The target is a KTSC domain-containing protein from Hymenobacter, or possibly one domain of it: MRYNDLPERWKAKLQQHVATTRGGEFRGLSASDFSSNSVAITFEDGSQVEFKYAFVIQALEMREVGVFTEHCGYHIFPLYDGLDLRINEY

The starting binder is a nanobody of 121 residues: QVQLVESGGGSVQAGGSLRLSCAASGVTSSINAMGWFRQAPGKQREFVAAIDLRSGSTYYADSVKGRFTITRDNAKNTMYLQMDSLKPEDTAVYYCNALIVRPNFRVKLYWGQGTQVTVSS

Predicted complex (target, then binder):
Amino acid sequence: MRYNDLPERWKAKLQQHVATTRGGEFRGLSASDFSSNSVAITFEDGSQVEFKYAFVIQALEMREVGVFTEHCGYHIFPLYDGLDLRINEY
Amino acid sequence: QVQLVESGGGSVQAGGSLRLSCAASGVTSSINAMGWFRQAPGKQREFVAAIDLRSGSTYYADSVKGRFTITRDNAKNTMYLQMDSLKPEDTAVYYCNALIVRPNFRVKLYWGQGTQVTVSS
């Protein structure tokens, strides 16, 4: 797994996501998995962070959102009432 | 406005069953996931069960696995929690929540107001 420091719960979630969305068995991530979509997170104070060339996995069962970027980058955010997740396809 | 309303709570003896419902209203697009969390007095809110409405995958806390079953009715934007073999430790306020798609591809987390479940010995 290229995401060696990713928590084990998220490694399993990522494998499930890739297998479900690409069909068949998990074979890792490719450049096409990071299409030109942007992901924006708006925090309770109104500040915002944006990730380009990323995809998002929404894990209600863990109360977390995972944003995955090129070069094995990832960011995990807790789901709280003020979180506003925007997915823009450009 | 988006609203989640729980129903079906009440009091039951240990070993009994209850069925909770969570109805979502004001949804203009789609719901990505729905779930149940619970909070007992003096404790933190804990995960109970969830369903990913896009894949159909279901998830359960270890403490309820095999006793609780989450299902959905797509036609009514309603989720159910069948609770069997209830124990006193299941006593809590049960909250439903959902990740709901809003206009402009926004996804937000919504919570219901909760329904009380009381299980007595």

The site combines helix residues (Gln16, Leu60, Glu61), strand residues (Gln58, Arg63, Arg86, Ile87) and loop residues (Leu79, Asp84, Leu85) of the target. The nanobody meets it with all three variable loops, CDR1 to CDR3, and part of its framework. Numbering runs sequentially along each chain and follows no antibody scheme.

Both the structures and the scores behind each outcome are predicted, not measured. Each trial makes one or more swaps in the running best, which at first is the starting nanobody.

What happens with N97S, at the base of CDR3?

Result: It scores above the starting design and becomes the running best. The binder's Asn97 rests against the target's Leu60, whereas the shorter serine only grazes it. Meanwhile the binder's framework Phe37 gains contact with that same leucine. A plausible reading is that removing a polar amide lets the hydrophobic Leu60 settle against an aromatic ring, a more suitable partner.

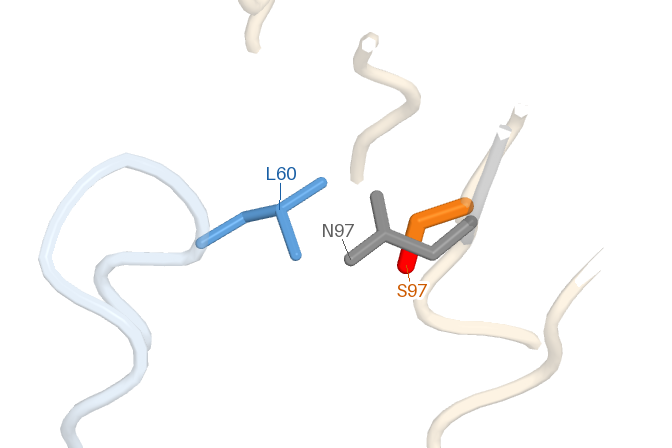
N97S beside the target's Leu60, with the old side chain in gray, the new one in orange and target residues in blue. These views use one predicted model apiece and draw its polar contacts as dashes; the description keeps to bonds found in a majority of the models.

How does P103R, in the middle of CDR3, fare?

Result: It scores about level with the running best, which stays in place. Neither proline nor arginine keeps a consistent contact with the target here. Trading a rigid ring for a long, charged side chain is a big chemical change, but the arginine finds no partner.

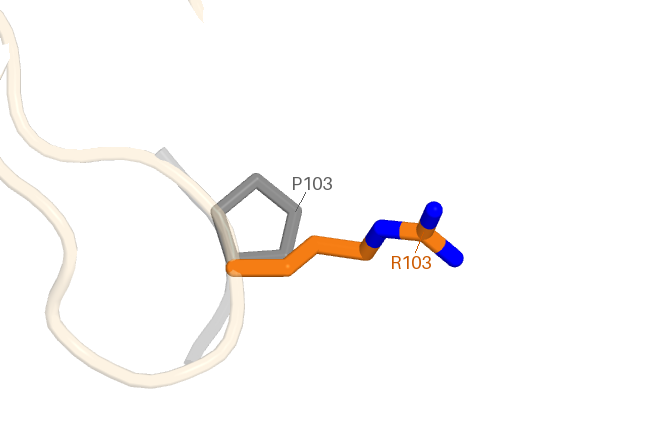
P103R, with no target residue near enough to be drawn.

What about Y59N/P103R, which pairs a CDR2 swap with that arginine?

Result: The score is essentially unchanged, and neither swap is kept. The binder's Tyr59 hydrogen bonds to the target's Lys13 and Gln16 and lies against Gln16 and Glu61. Asparagine gives up Lys13, keeps a bond to Gln16 and adds one to Glu61, while Arg103 again stays clear of the target. A small amide seems able to stand in for tyrosine on this polar patch.

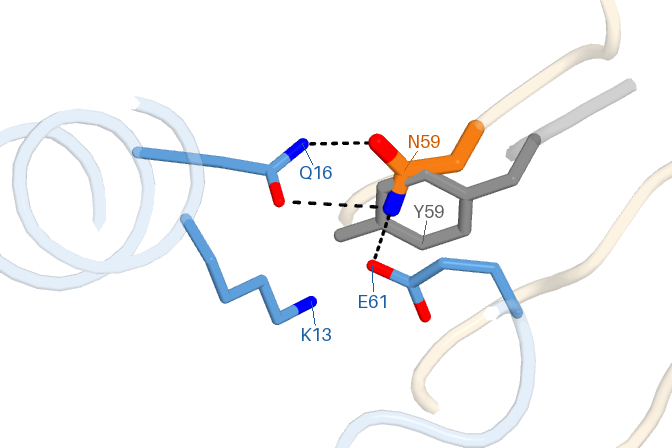
Y59N with the target's Lys13, Gln16 and Glu61.

What comes of G35N/F105V, one swap in CDR1 and one in CDR3?

Result: The pair scores far below the running best, and the model can no longer place the binder reliably. Beforehand, the binder's Gly35 just brushes the target's Leu60, and Phe105 makes a backbone hydrogen bond with the target's Ile87. Asparagine may crowd a spot where glycine takes up almost no room. Valine could in principle keep the backbone bond but might reshape the loop, so either swap could be responsible.

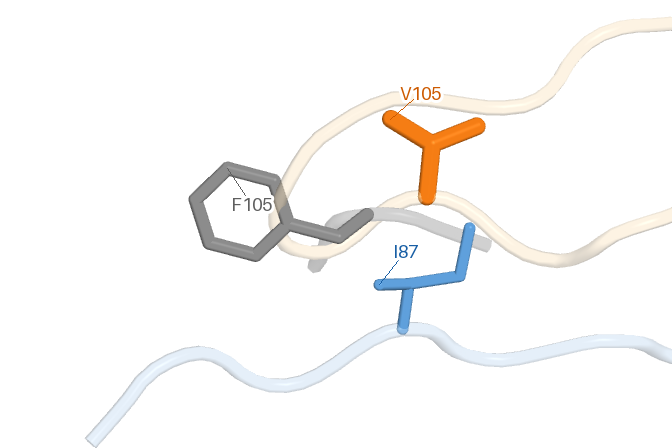
F105V near the target's Ile87, with the variant laid onto the earlier design's pose.

How do the larger hydrophobic side chains of V107I/L109F do in CDR3?

Result: They score on a par with the running best and are not carried forward. Like valine, the binder's Ile107 touches the target's Leu85 and bonds to its backbone, and it also reaches Gln58 and Ile87. Phe109 keeps the leucine's contacts with the target's Leu79 and Tyr80 and adds Leu60. Elsewhere, the binder's Trp111 loses its hydrogen bond to the target's Asp81. This surface appears to accept extra hydrophobic bulk without rewarding it.

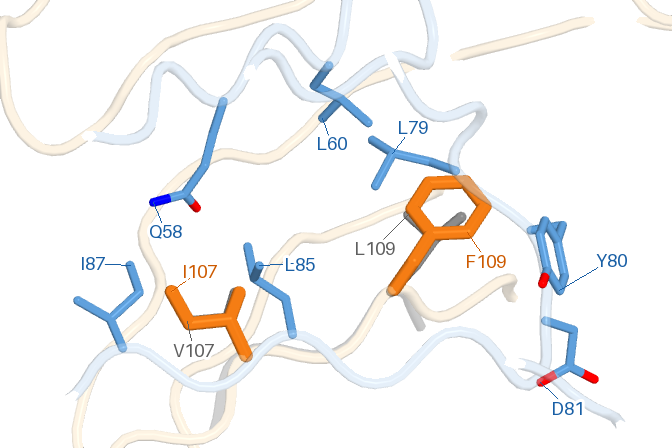
V107I/L109F among the target's Gln58, Leu60, Leu79, Tyr80, Asp81, Leu85 and Ile87.

What does F105Y, which adds a hydroxyl to a CDR3 ring, do?

Result: The score holds steady, and the running best stands. Tyrosine makes the same backbone hydrogen bond with the target's Ile87 that phenylalanine does. That bond uses no side-chain atoms and the hydroxyl picks up no partner, which fits the flat outcome.

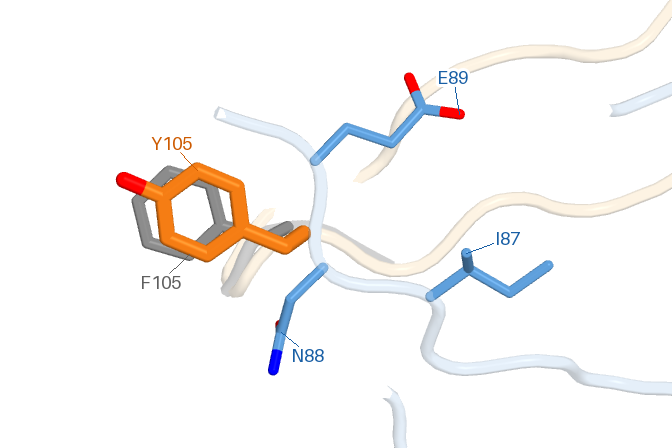
F105Y beside the target's Ile87, Asn88 and Glu89.

Where does Y59Q/N104Y, spanning CDR2 and CDR3, land?

Result: It scores neither above nor below the running best, so it is set aside. The binder's Gln59 keeps the tyrosine's hydrogen bond to the target's Gln16 and its contact with Glu61, but lets go of Lys13. The binder's Asn104 only skims the target's Arg86 and Asn88, and Tyr104 skims Arg86 alone. Once more, a neutral amide looks like an adequate substitute at position 59.

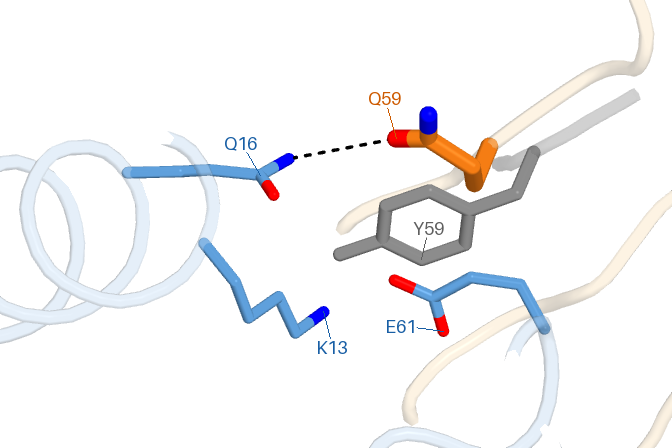
Y59Q with the target's Lys13, Gln16 and Glu61.

What is the effect of R54Y in CDR2?

Result: This swap scores below the running best and is dropped. The binder's Arg54 has only a glancing contact with the target's Gln58, and tyrosine has an equally faint one with Thr21. The swap removes a positive charge and adds a ring, but these contacts do not explain the decline.

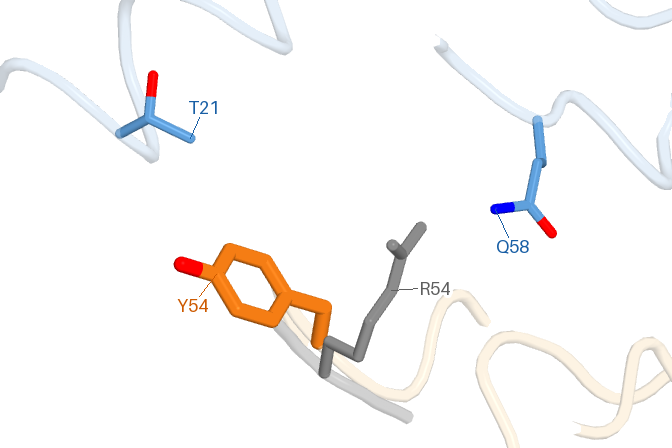
R54Y near the target's Thr21 and Gln58.

How does S55D/L99V, in CDR2 and CDR3, turn out?

Result: It scores far below the running best, with no dependable binding arrangement predicted. In the running best, the binder's Ser55 is at the fringe, just grazing the target's Thr20, while Leu99 nestles against the target's Leu60 and Leu79. Valine is shorter and branches closer to the backbone, so it may fail to span those leucines. That makes L99V the likelier suspect, although the new charge at 55 is not tested separately.

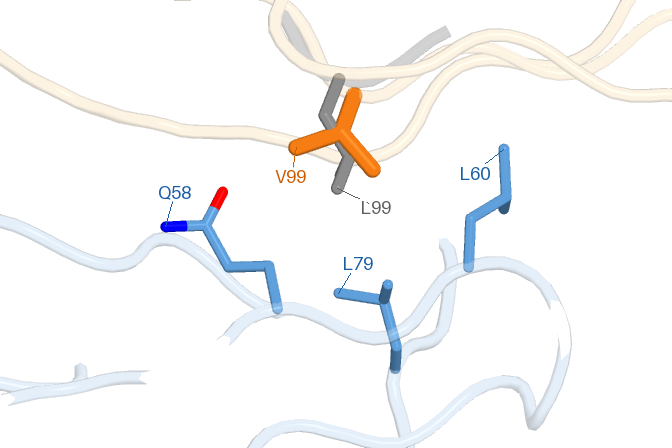
L99V with the target's Gln58, Leu60 and Leu79.

What follows from M34W/A50Y, which puts aromatic rings in CDR1 and CDR2?

Result: The score falls far below that of the running best, and the binder's position becomes uncertain. The binder's Met34 hardly meets the target's Leu60, while the small Ala50 sits right against Glu61. Tyrosine may need more room than that spot offers. Position 34 usually points into a nanobody's core, so tryptophan could also disturb the fold, and the trial cannot separate these possibilities.

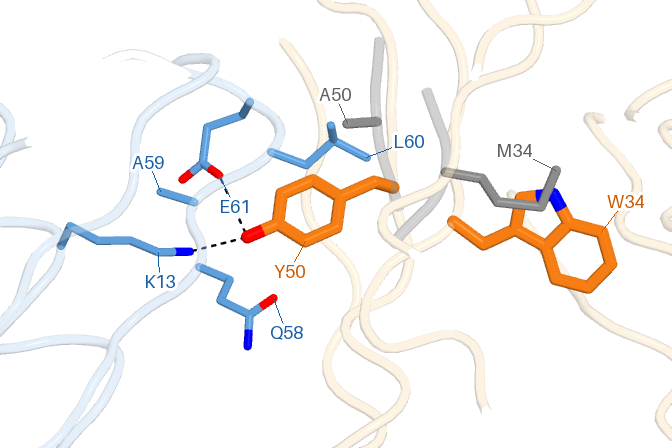
M34W/A50Y near the target's Lys13, Gln58, Ala59, Leu60 and Glu61.

What does a positive charge in CDR2, Y59R, bring?

Result: The variant scores below the running best and is not kept. The binder's Arg59 still lies against the target's Glu61, but forms no salt bridge with it and loses the tyrosine's hydrogen bonds to Lys13 and Gln16. In CDR3, Val107 gains contact with the target's Gln58 and Leu109 parts from Tyr80. Since both amides give up Lys13 without an overall cost, losing that bond is an unlikely explanation. A long, positive side chain near the lysine may be the problem.

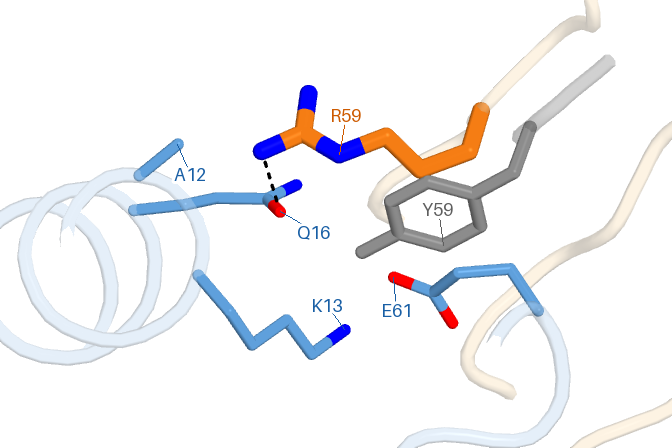
Y59R with the target's Ala12, Lys13, Gln16 and Glu61.

How does CDR3 respond to L99F/R106K?

Result: The design scores far below the running best, and no trustworthy complex emerges. The binder's Leu99 normally fits against the target's Leu60 and Leu79, while Arg106 forms a salt bridge with the target's Asp84 and lies along Arg86. Both swaps preserve chemical class but alter shape. A rigid ring may fit the leucines poorly, or lysine may miss the geometry of arginine's broad charged tip.

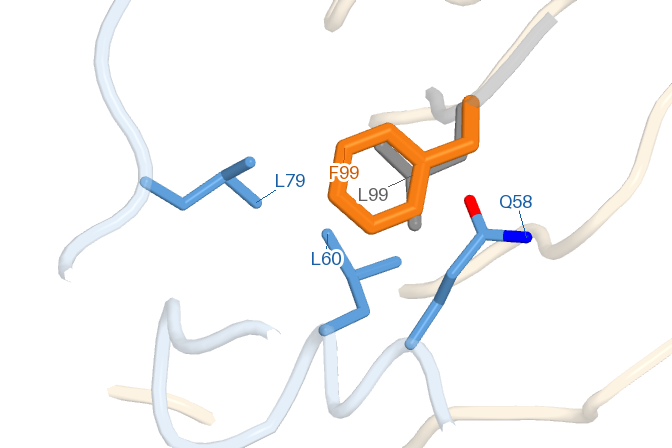
L99F with the target's Gln58, Leu60 and Leu79.

What happens when CDR1 and CDR2 change together in N32D/Y59N?

Result: The pair scores above the running best and takes its place, joining N97S. The binder's Asn32 hydrogen bonds to the target's Gln58, whereas Asp32 has no lasting contact. Gln58 instead bonds to the binder's Asp52 and rests against Ala33. The binder's Asn59 stays against the target's Glu61, without the tyrosine's bonds to Lys13 and Gln16. The binder's Leu109 and Trp111 also lose their respective links to the target's Tyr80 and Asp81.

The binder seems to reseat itself around Gln58. Y59N brings no gain alongside P103R, which hints that N32D matters, but N32D is never tried alone.

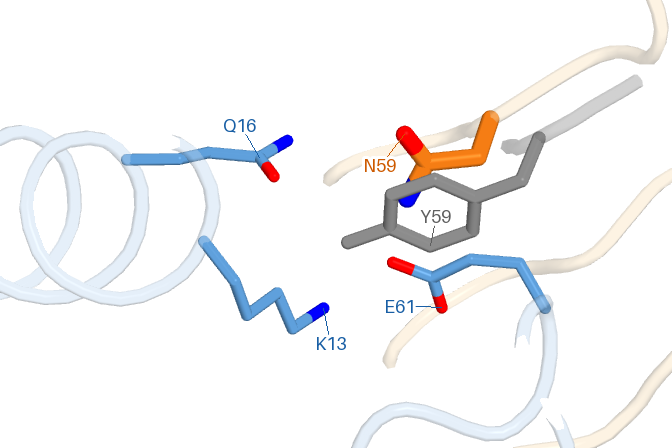
Y59N, one swap of this pair, with the target's Lys13, Gln16 and Glu61.

What is the outcome of S55N/L99R, in CDR2 and CDR3?

Result: It scores far below the running best, and the model settles on no convincing placement. The binder's Ser55 is still only a light touch on the target's Thr20, while Leu99 now contacts Gln58 as well as Leu60 and Leu79. Arginine would push a charge into a largely hydrophobic patch, which is generally costly. Position 99 is again the more plausible cause, though the asparagine cannot be cleared.

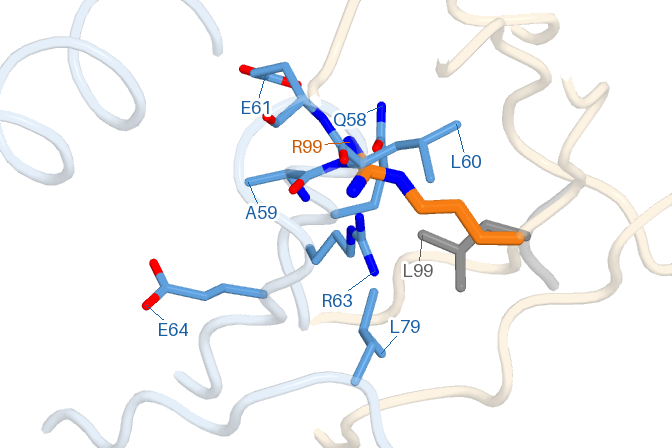
L99R near the target's Gln58, Leu60, Glu61, Arg63 and Leu79, with the variant laid onto the earlier design's pose.

How do two longer, charged side chains in CDR2, A50K/D52E, perform?

Result: Together they score below the running best and are discarded. The binder's Ala50 by now only brushes the target's Leu60. Lysine presses against Leu60 and Glu61 and makes a salt bridge with Glu61, but also comes close to the target's positive Lys13. The binder's Glu52 loses the aspartate's hydrogen bond to Gln58, merely grazing it and Lys13, and Ala33 loses its Gln58 contact too. The salt bridge apparently cannot offset the nearby like charge, the disruption around Gln58, or both.

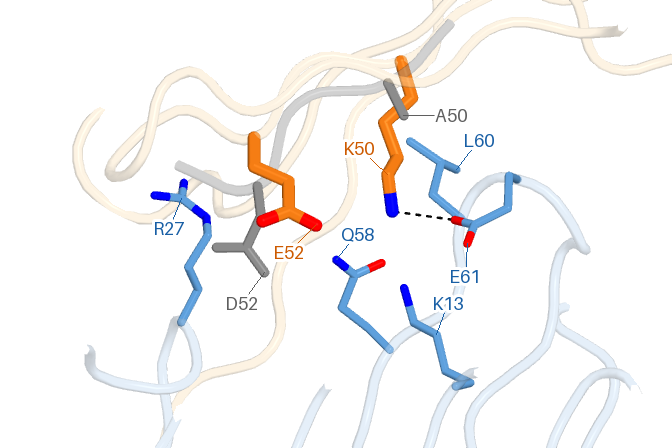
A50K/D52E among the target's Lys13, Arg27, Gln58, Leu60 and Glu61.

What about S55D/I100R, which adds a charge to each of CDR2 and CDR3?

Result: It scores much the same as the running best, which is retained. The binder's Asp55 sits more fully against the target's Thr20 than serine does, and neither isoleucine nor arginine at 100 engages the target consistently. Aspartate at 55 is therefore tolerated in this setting, adding to the suspicion that valine causes the collapse of S55D/L99V.

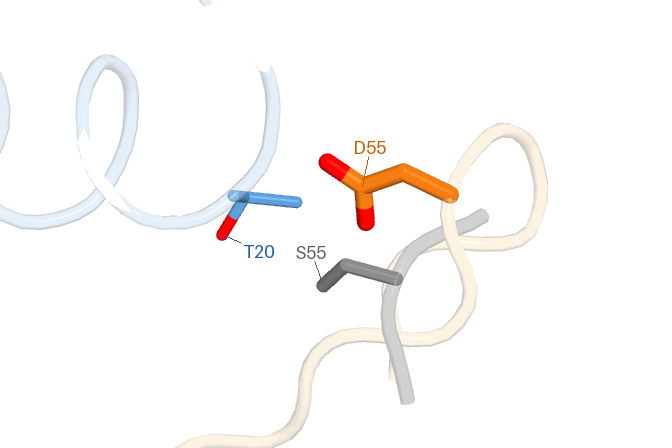
S55D beside the target's Thr20.

What do P103R/F105Y do when combined in CDR3?

Result: They score above the running best, and both are carried forward. In the design they replace, the binder's Pro103 lies against the target's Ile87 and Glu89, while Arg103 only skims Ile87 and Asn88. Either ring at 105 just grazes the target's Leu85, Arg86 and Ile87. The gains are elsewhere: the binder's Arg102 meets the target's Glu89 in a salt bridge, and Asn59 hydrogen bonds to Glu61.

Removing proline may free the loop to position Arg102. Each swap is neutral alone in an earlier design, so the gain could depend on their pairing, on the intervening N32D/Y59N, or on both.

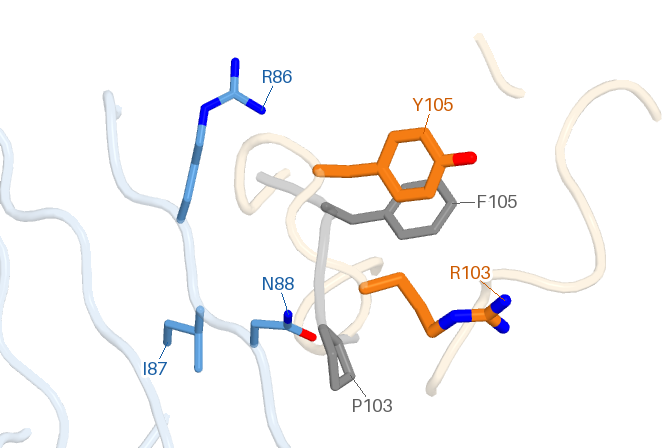
P103R/F105Y near the target's Arg86, Ile87 and Asn88, with the old binder laid onto the new pose.

How does L99G/R102K, also within CDR3, compare?

Result: It scores below the running best, and neither swap is adopted. The binder's Gly99 makes a backbone hydrogen bond to the target's Gln58 but has no side chain to cover Leu60 and Leu79. Arg102 lies against the target's Val56, bonds to its backbone and pairs with Glu89, whereas Lys102 only brushes Ile87, Asn88 and Glu89.

The binder's Phe47, Ser57 and Val101 gain contacts with the target's Leu60, Thr20 and Val56, respectively. However, its Ala33 and Asp52 let go of Gln58, and Phe37 leaves Leu60. Both swaps remove substantial interactions, so neither can be singled out.

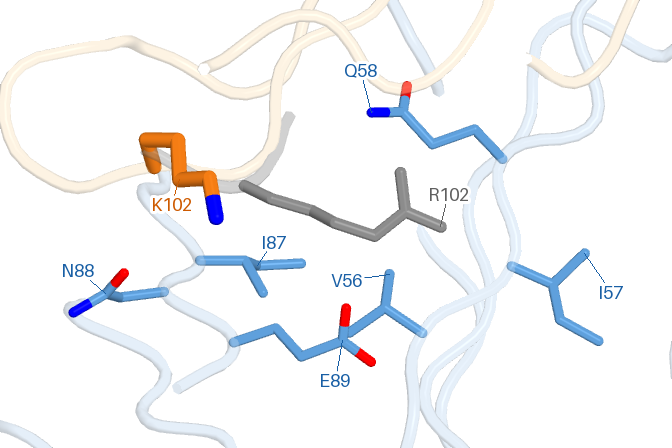
R102K with the target's Val56, Ile57, Gln58, Ile87, Asn88 and Glu89.

The overall best design carries N32D/Y59N/N97S/P103R/F105Y and scores far above the start, with a confidently predicted interface: QVQLVESGGGSVQAGGSLRLSCAASGVTSSIDAMGWFRQAPGKQREFVAAIDLRSGSTNYADSVKGRFTITRDNAKNTMYLQMDSLKPEDTAVYYCSALIVRRNYRVKLYWGQGTQVTVSS

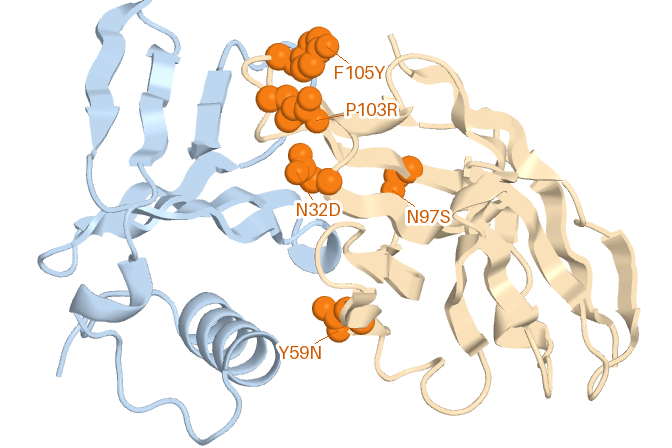
The whole final complex, with the target in pale blue, the binder in pale orange and the side chains that differ from the start as orange spheres.

What the predictions favor for this target is a well-fitted hydrophobic center with specific polar contacts around it. The target's Leu60 is surrounded by the binder's Ala33, Phe37, Ala50, Leu99 and Leu109, and its Arg63 lies against the binder's Phe37, Leu109 and Trp111. Leucine looks best at 99, where it also reaches the target's Leu79. Every design that replaces it scores lower, though each carries a second swap. A small serine is preferred over asparagine at 97.

Along CDR3, the predictions favor a hydrophobic residue at 107 and backbone pairing of the binder's Asn104 and Val107 with the target's Ile87 and Leu85. Arginines at 102 and 106 supply salt bridges to the target's Glu89 and Asp84. In CDR2, the short, polar Asp52 and Asn59 hydrogen bond to the target's Gln58 and Glu61. Asp32, Arg103 and Tyr105 belong to the favored combination but make little direct contact, so any help they give is probably indirect.

The predictions argue against arginine at 59 and tyrosine at 54. With less certainty, since these swaps come in pairs, they also discourage added bulk at 34, 35 and 50, glutamate at 52, valine at 105, and lysine in place of either salt-bridging arginine.